Biochemist: The target is a cupin domain-containing protein from Eubacteriales: MEVVNINDLTAQSTLASHNGCQTTCLVFEEESAIPQRTYRGMGTLQVVCGEVEMHFVNGESYTLRQGDYMPFDARVDHYVIAKENTKALLTIQEC

The starting minibinder is: SNYHFASKAAEELFKKKLALFKEIVRLMIKRYKKMPENKEFAERLAGATPEEALKAVRERLRKGVKNEMFRQDLQFLEKLLENIVKIINQ

The two are predicted to dock like this:
């Protein structure tokens, strides 16, 4: 077991992965986006630092800043745009 | 824009979705600067009407896309553009 300081991560890093549960640290430069991928289950996005917009194909959009935590249905197509240099934790629990 | 909208609400929704489309295309041009074929396709979308862009995205997806990020970008854009065109045709 190893303690990770998210502030030290400079690139996308898988922090934990087992049996359909995966946590990834996403590292965005300002004005960039993550690859779109759907999953068979629920997800959470937690912004450690920075700011992102999360856009869902159903028309809903959310702005998340440092400290914000949002559970979401990872089966719905979504697109994440970083408005600032951002580090965020994406956890997916496939069902 | 030369479009006629059913309501002021429809026009505002169109503007919001069109702005998102343009922002995504701009980010794709930046992301794929070292992948000329993908970058050129995104530049084509930047100059297209929503209807032209939808047709182009559908055709590109039908032919198959190997790059996962590019495919995911196009899959989201297809649905966004379908929504935009639907508003136009109300």
């Amino acid at each position: 077991m190893e303690v990770v300081n998210i502030n030290d991560l400079t690139a996308q890093s898988t922090l934990a992965s087992h049996n359909g549960c995966q946590t990834t640290c996403l590292v965005f430069e300002e004005e960039s986006a993550i690859p779109q991928r759907t999953y068979r289950g629920m997800g959470t996005l937690q912004v450690v630092c920075g700011e992102v917009e999360m856009h869902f194909v159903n028309g809903e959009s959310y702005t998340l800043r440092q400290g914000d935590y949002m559970p979401f249905d990872a089966r719905v197509d979504h697109y994440v745009i970083a408005k600032e240099n951002t580090k965020a934790l994406l956890t997916i629990q496939e069902c | 824009s030369n479009y006629h909208f059913a309501s002021k609400a429809a026009e505002e929704l169109f503007k919001k979705k069109l702005a998102l489309f343009k922002e995504i295309v701009r980010l794709m041009i930046k992301r794929y600067k070292k992948m000329p074929e993908n970058k050129e396709f995104a530049e084509r979308l930047a100059g297209a009407t929503p209807e032209e862009a939808l047709k182009a995205v559908r055709e590109r997806l039908r032919k198959g896309v190997k790059n996962e990020m590019f495919r995911q970008d196009l899959q989201f854009l297809e649905k966004l553009l379908e929504n935009i065109v639907k508003i136009i045709n109300q």

Structural biologist: Every structure and binding outcome here comes from a model, not from a measurement.

Biochemist: The binder's Q72, in helix 4, rests against the target's loop residue P35. My colleague thinks Q to E at position 72 weakens binding. Is that true?

Structural biologist: No, predicted binding is comparable. The similarly sized glutamate keeps that contact, apparently gaining nothing from its charge. The parent stays.

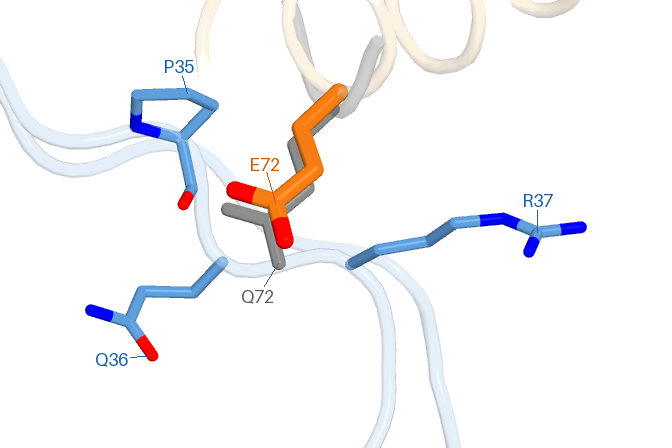
Q to E at position 72 near target P35, Q36 and R37, with the old side chain gray, the new one orange and target residues blue. In every panel, a dashed line is a polar contact in that particular model; the text goes by what most predictions agree on, which may be fewer bonds.

Biochemist: Assess whether M to F at position 28 damages binding. This helix 1 methionine only grazes target Y79.

Structural biologist: It does; predicted binding suffers badly. Phenylalanine also just grazes Y79, so the contacts don't explain the loss.

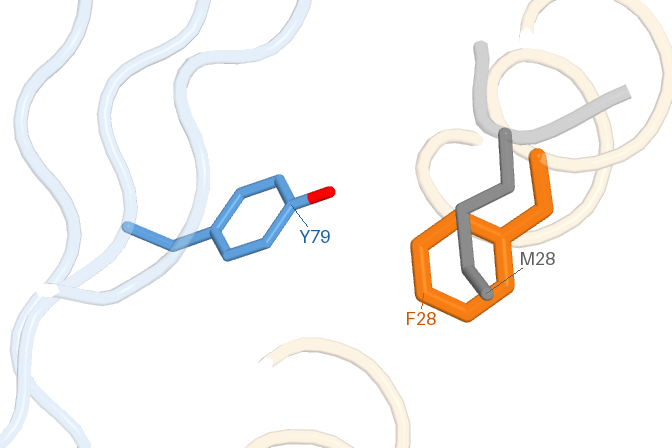
M to F at position 28, beside target Y79.

Biochemist: L20, in helix 1, lies against H55 on a target strand. Does L to M at position 20 do anything?

Structural biologist: Yes, it weakens modelled binding. Methionine still meets H55, while the contacts with target V57 rearrange. Its flexible chain may fit less snugly than branched leucine.

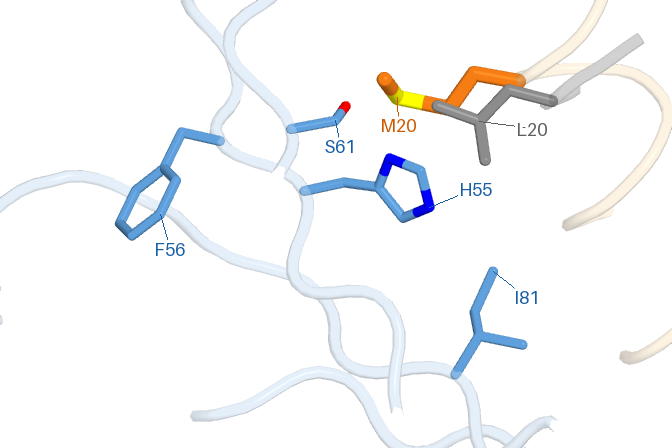
L to M at position 20, with target H55, F56 and I81.

Biochemist: I only have budget for improvements. Does R to Q at position 31 qualify? This helix 1 arginine hydrogen-bonds to the backbone of target A33.

Structural biologist: It qualifies; predicted binding goes up, and this design becomes the parent. Q31 has no lasting target contact, but binder L27 now reaches target S32. Perhaps the shorter, neutral side chain lets the helix settle better.

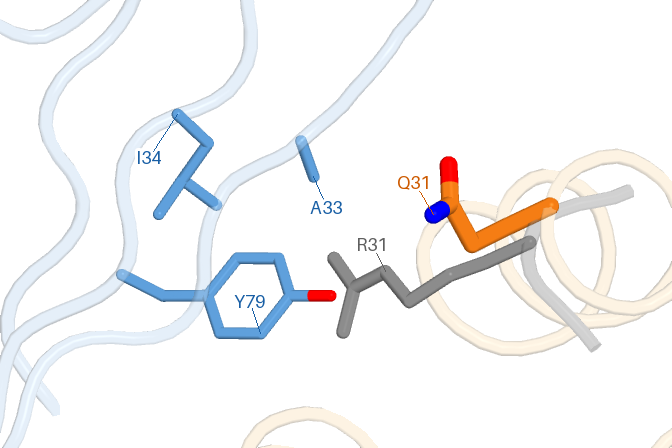
R to Q at position 31, with target A33, I34 and Y79.

Biochemist: Evaluate L to V at position 80, where helix 4 brushes target V57.

Structural biologist: It probably underperforms the parent. Valine loses that touch, and binder L27 leaves target S32. Being shorter and less suited to helices, valine may support the binding face less well.

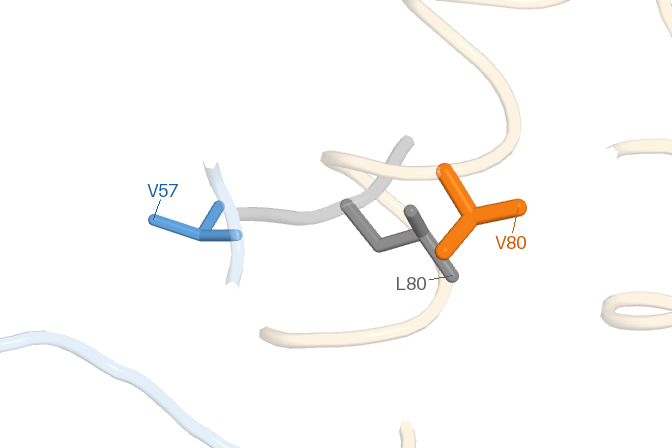
L to V at position 80, beside target V57.

Biochemist: D73, in helix 4, contacts target P35 and hydrogen-bonds to Y79. Does D to N at position 73 bind more poorly, as my colleague suspects?

Structural biologist: No, computed binding is similar, so the parent stays. Asparagine keeps both interactions, suggesting the charge is dispensable.

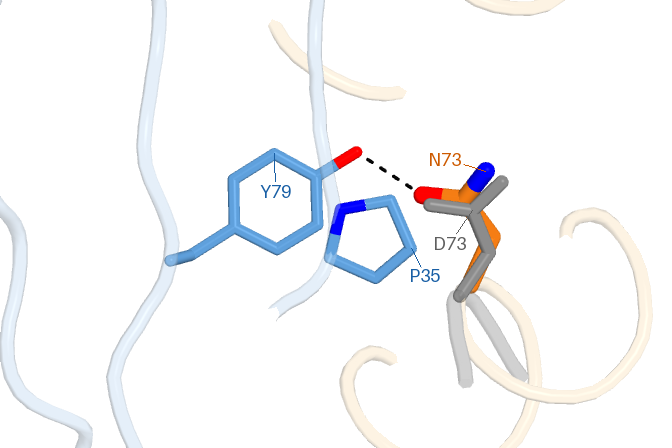
D to N at position 73, with target P35 and Y79.

Biochemist: Assess whether K to R at position 16 does damage. This helix 1 lysine has no persistent target contact.

Structural biologist: It doesn't; predicted binding is stable. Arginine keeps the positive charge and finds no partner either, so we keep lysine.

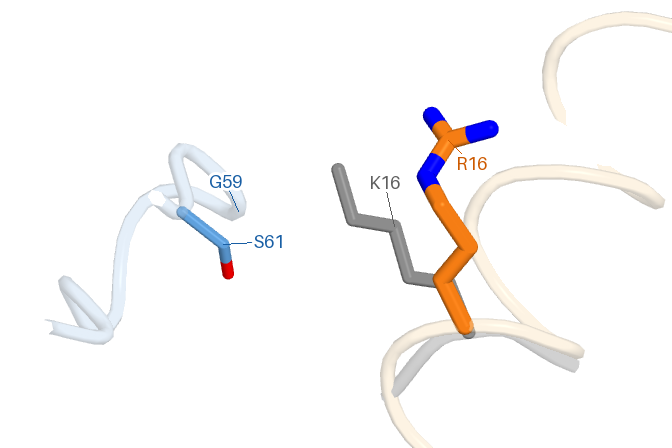
K to R at position 16, near target G59 and S61.

Biochemist: F76, in helix 4, nestles against target V57, D77, H78 and Y79. Does F to V at position 76 have any effect?

Structural biologist: Yes, it sharply weakens predicted binding. Valine contacts P35, Q36 and Y79 instead, and binder D73 loses its hydrogen bond to Y79. Valine is probably too small to fill the ring's place.

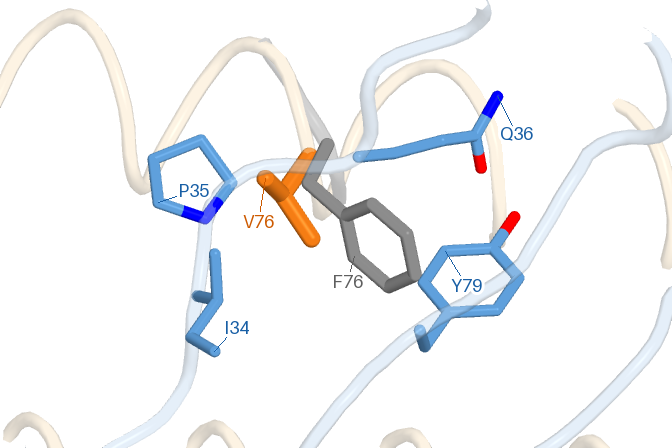
F to V at position 76, with the old binder overlaid on the new pose and target P35, Q36 and Y79 drawn.

Biochemist: E23, in helix 1, touches target I81 and forms a salt bridge with K83, but lies near the like charges of E31 and E53. Is E to F at position 23 worth my budget?

Structural biologist: No, modelled binding falls steeply. Phenylalanine contacts E31 and I81 but cannot pair with K83. That salt bridge seems to outweigh the repulsion, and a nonpolar ring may suit this charged patch poorly.

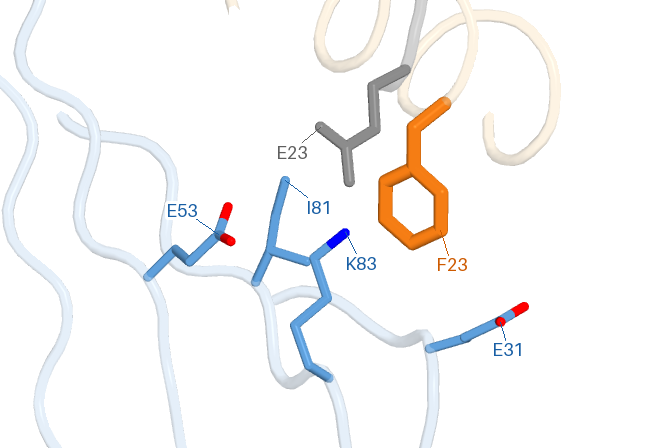
E to F at position 23, with target E31, E53, I81 and K83.

Biochemist: Evaluate F to H at position 76, the ring between target V57 and Y79.

Structural biologist: It probably falls far short of the parent. The binder shifts, and histidine ends up against P35 and Q36. A smaller, more polar ring apparently cannot hold the original site.

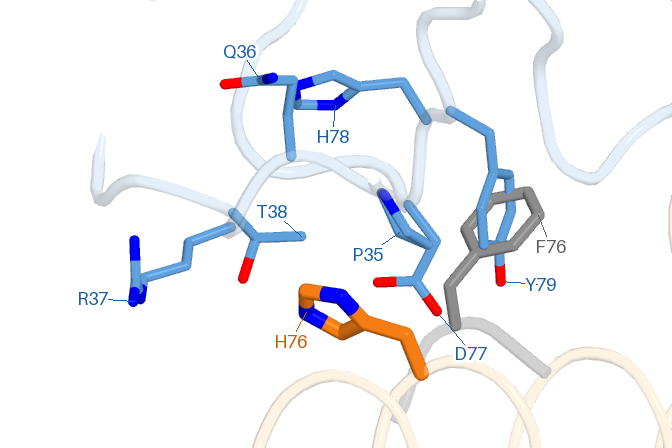
F to H at position 76, with target P35, Q36 and D77 through Y79.

Biochemist: K17, in helix 1, hydrogen-bonds to the backbone of target V57. My colleague expects K to L at position 17 to weaken binding. Does it?

Structural biologist: No, it is predicted to bind much more strongly, and becomes the parent. Leucine only skims the V57, N58 and G59 loop, while binder K16 now rests on G59 and binder K79 loses its salt bridge to D77. A helix-friendly, nonpolar residue may sit more comfortably here, though such light contacts hardly explain so large a gain.

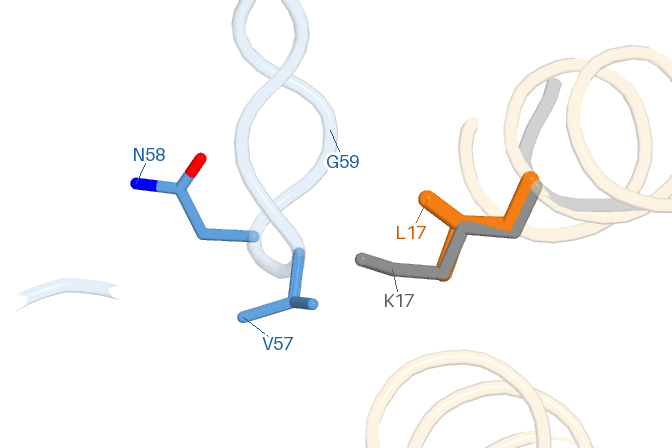
K to L at position 17, with target V57, N58 and G59.

Biochemist: Assess whether I to L at position 24 hurts. This helix 1 isoleucine presses against target Y79.

Structural biologist: It does; computed binding suffers greatly. Leucine touches both Y79 and I81, but nearby binder L27 and K30 lose contacts with the target. The fit likely depends on isoleucine's exact shape.

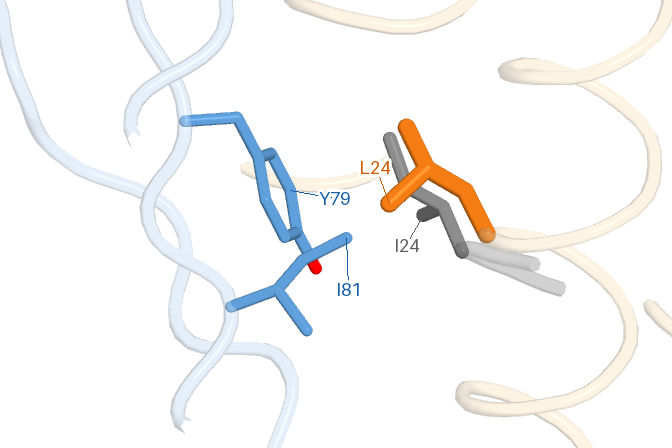
I to L at position 24, with target Y79 and I81.

Biochemist: Does F to W at position 76 change anything? The parent's ring still contacts target V57 and D77 through Y79.

Structural biologist: Yes, it weakens predicted binding. Tryptophan keeps those partners, adds H55 and F56, and hydrogen-bonds to the H78 backbone. But binder K79 leaves V57 and L27 leaves S32, so the bulk may displace other contacts.

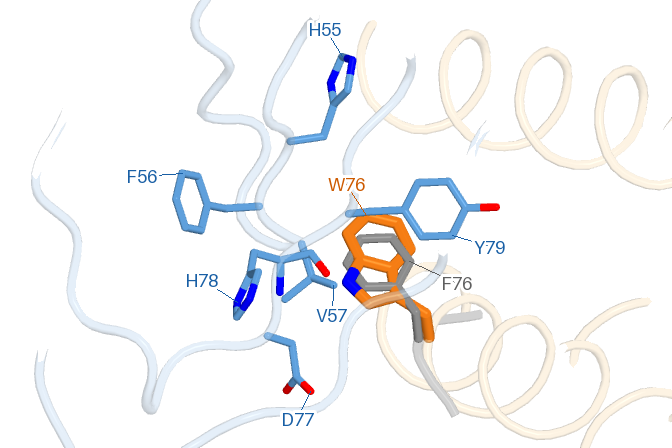
F to W at position 76, with target H55 through V57 and D77 through Y79.

Biochemist: L17 lightly touches the target loop from V57 to G59. Does L to F at position 17 make my budget?

Structural biologist: It doesn't; predicted binding goes down. Phenylalanine contacts that loop more fully, yet binder K79 and L27 again lose V57 and S32. A ring may be more than this edge comfortably accommodates.

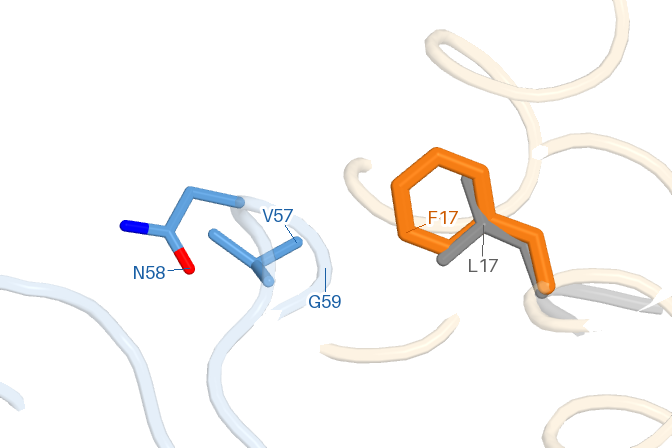
L to F at position 17, with target V57, N58 and G59.

Biochemist: Evaluate L to F at position 20, the leucine against target H55.

Structural biologist: It probably underperforms the parent by a wide margin. The ring reaches both H55 and Y79, but the same K79 and L27 contacts disappear. It may be too bulky to lie neatly on these strands.

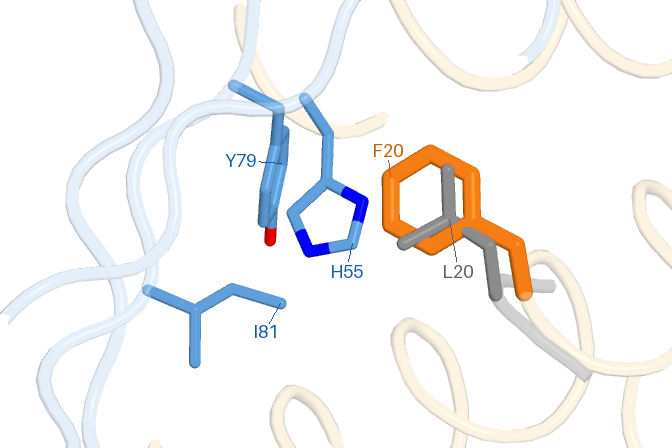
L to F at position 20, with target H55, Y79 and I81.

Biochemist: At that same H55 contact, my colleague thinks L to Q at position 20 binds more poorly. Is that so?

Structural biologist: Yes, much more poorly in the prediction. Glutamine hydrogen-bonds to H55 and the F56 backbone, but those bonds probably don't repay the cost of taking an amide out of water. All three replacements suggest that leucine's shape and nonpolar surface both matter.

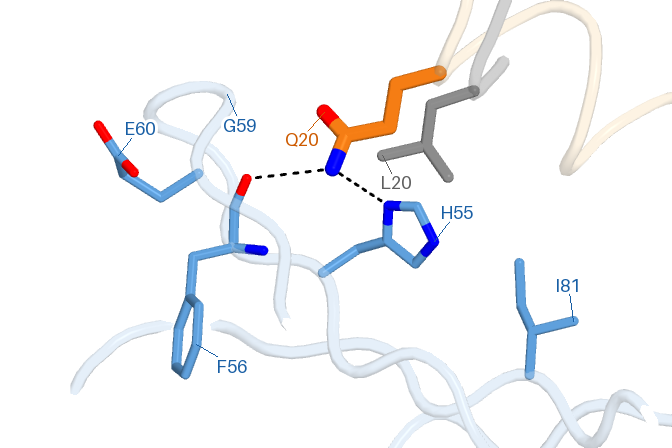
L to Q at position 20, with target H55, F56, G59 and I81.

Biochemist: Assess whether F to Y at position 76 harms binding, given the ring's contacts with target V57 and D77 through Y79.

Structural biologist: It does; modelled binding drops sharply. Tyrosine keeps the same partners, so they alone don't explain it. Its hydroxyl may be crowded or buried without a hydrogen bond.

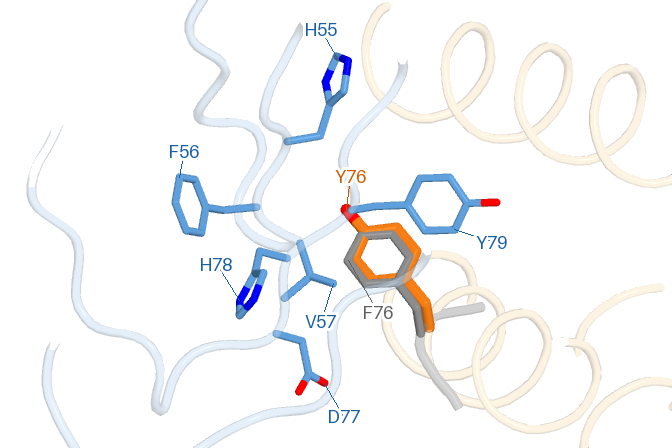
F to Y at position 76, with target H55 through V57 and D77 through Y79.

Biochemist: Does F to A at position 76 matter, at that same site between target V57 and Y79?

Structural biologist: Yes, it greatly weakens predicted binding. Alanine lies by P35 and Q36, with a backbone hydrogen bond to Y79, and surrounding contacts reorganize. As with valine, the interface seems to lose its anchor.

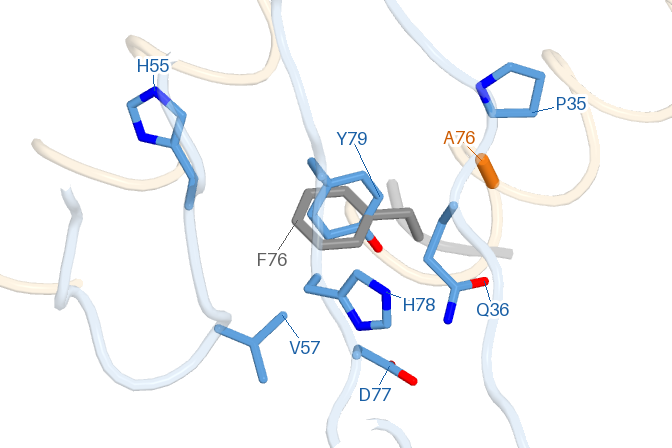
F to A at position 76, with target P35, Q36, V57 and D77 through Y79.

Biochemist: I24 rests on target Y79. Does I to Y at position 24 qualify for my budget?

Structural biologist: It doesn't; predicted binding falls steeply. The model cannot place the binder reliably, so there are no new contacts to interpret. Tyrosine may overfill a space where even leucine fits poorly.

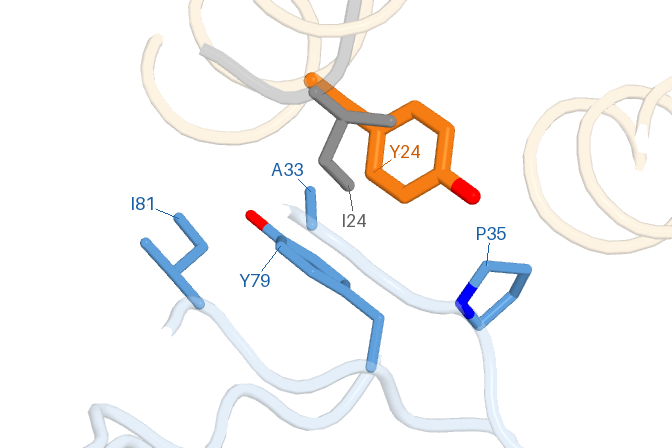
I to Y at position 24, with target A33, P35, Y79 and I81.

Biochemist: Which design is best overall?

Structural biologist: The one carrying two mutations, R to Q at position 31 and K to L at position 17. It is predicted to bind far better than the start, with a confidently modelled interface: SNYHFASKAAEELFKKLLALFKEIVRLMIKQYKKMPENKEFAERLAGATPEEALKAVRERLRKGVKNEMFRQDLQFLEKLLENIVKIINQ

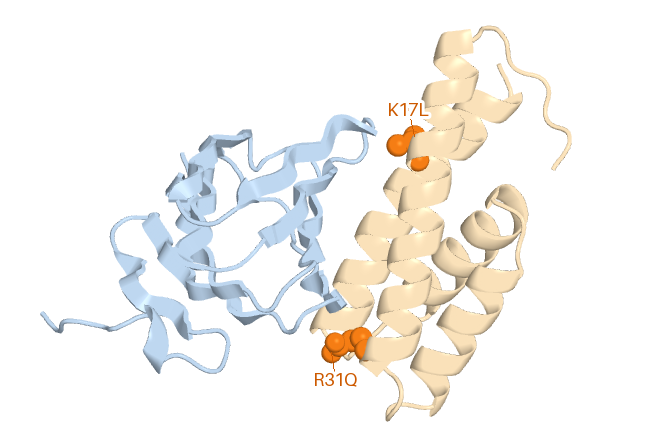
The final complex, with the target pale blue, the binder pale orange and the side chains that differ from the start as orange spheres.

Biochemist: What does this target want from a binder?

Structural biologist: The predictions favor closely fitted nonpolar side chains on helices 1 and 4: F76 between target V57 and Y79, L20 on H55, and I24 on Y79. They also favor E23 pairing with target K83, and retaining M28 and L80 despite their light contact. At the edges, they prefer leucine at 17 and glutamine at 31 to the original long, positive residues, while positions 16, 72 and 73 tolerate the conservative mutations tried.

They disfavor shrinking F76, making 20 or 76 more polar, and putting larger rings at 17, 20, 24 or 76. Extra contacts or hydrogen bonds at one residue often accompany weaker predicted binding, so the fit of the whole face appears to count for more.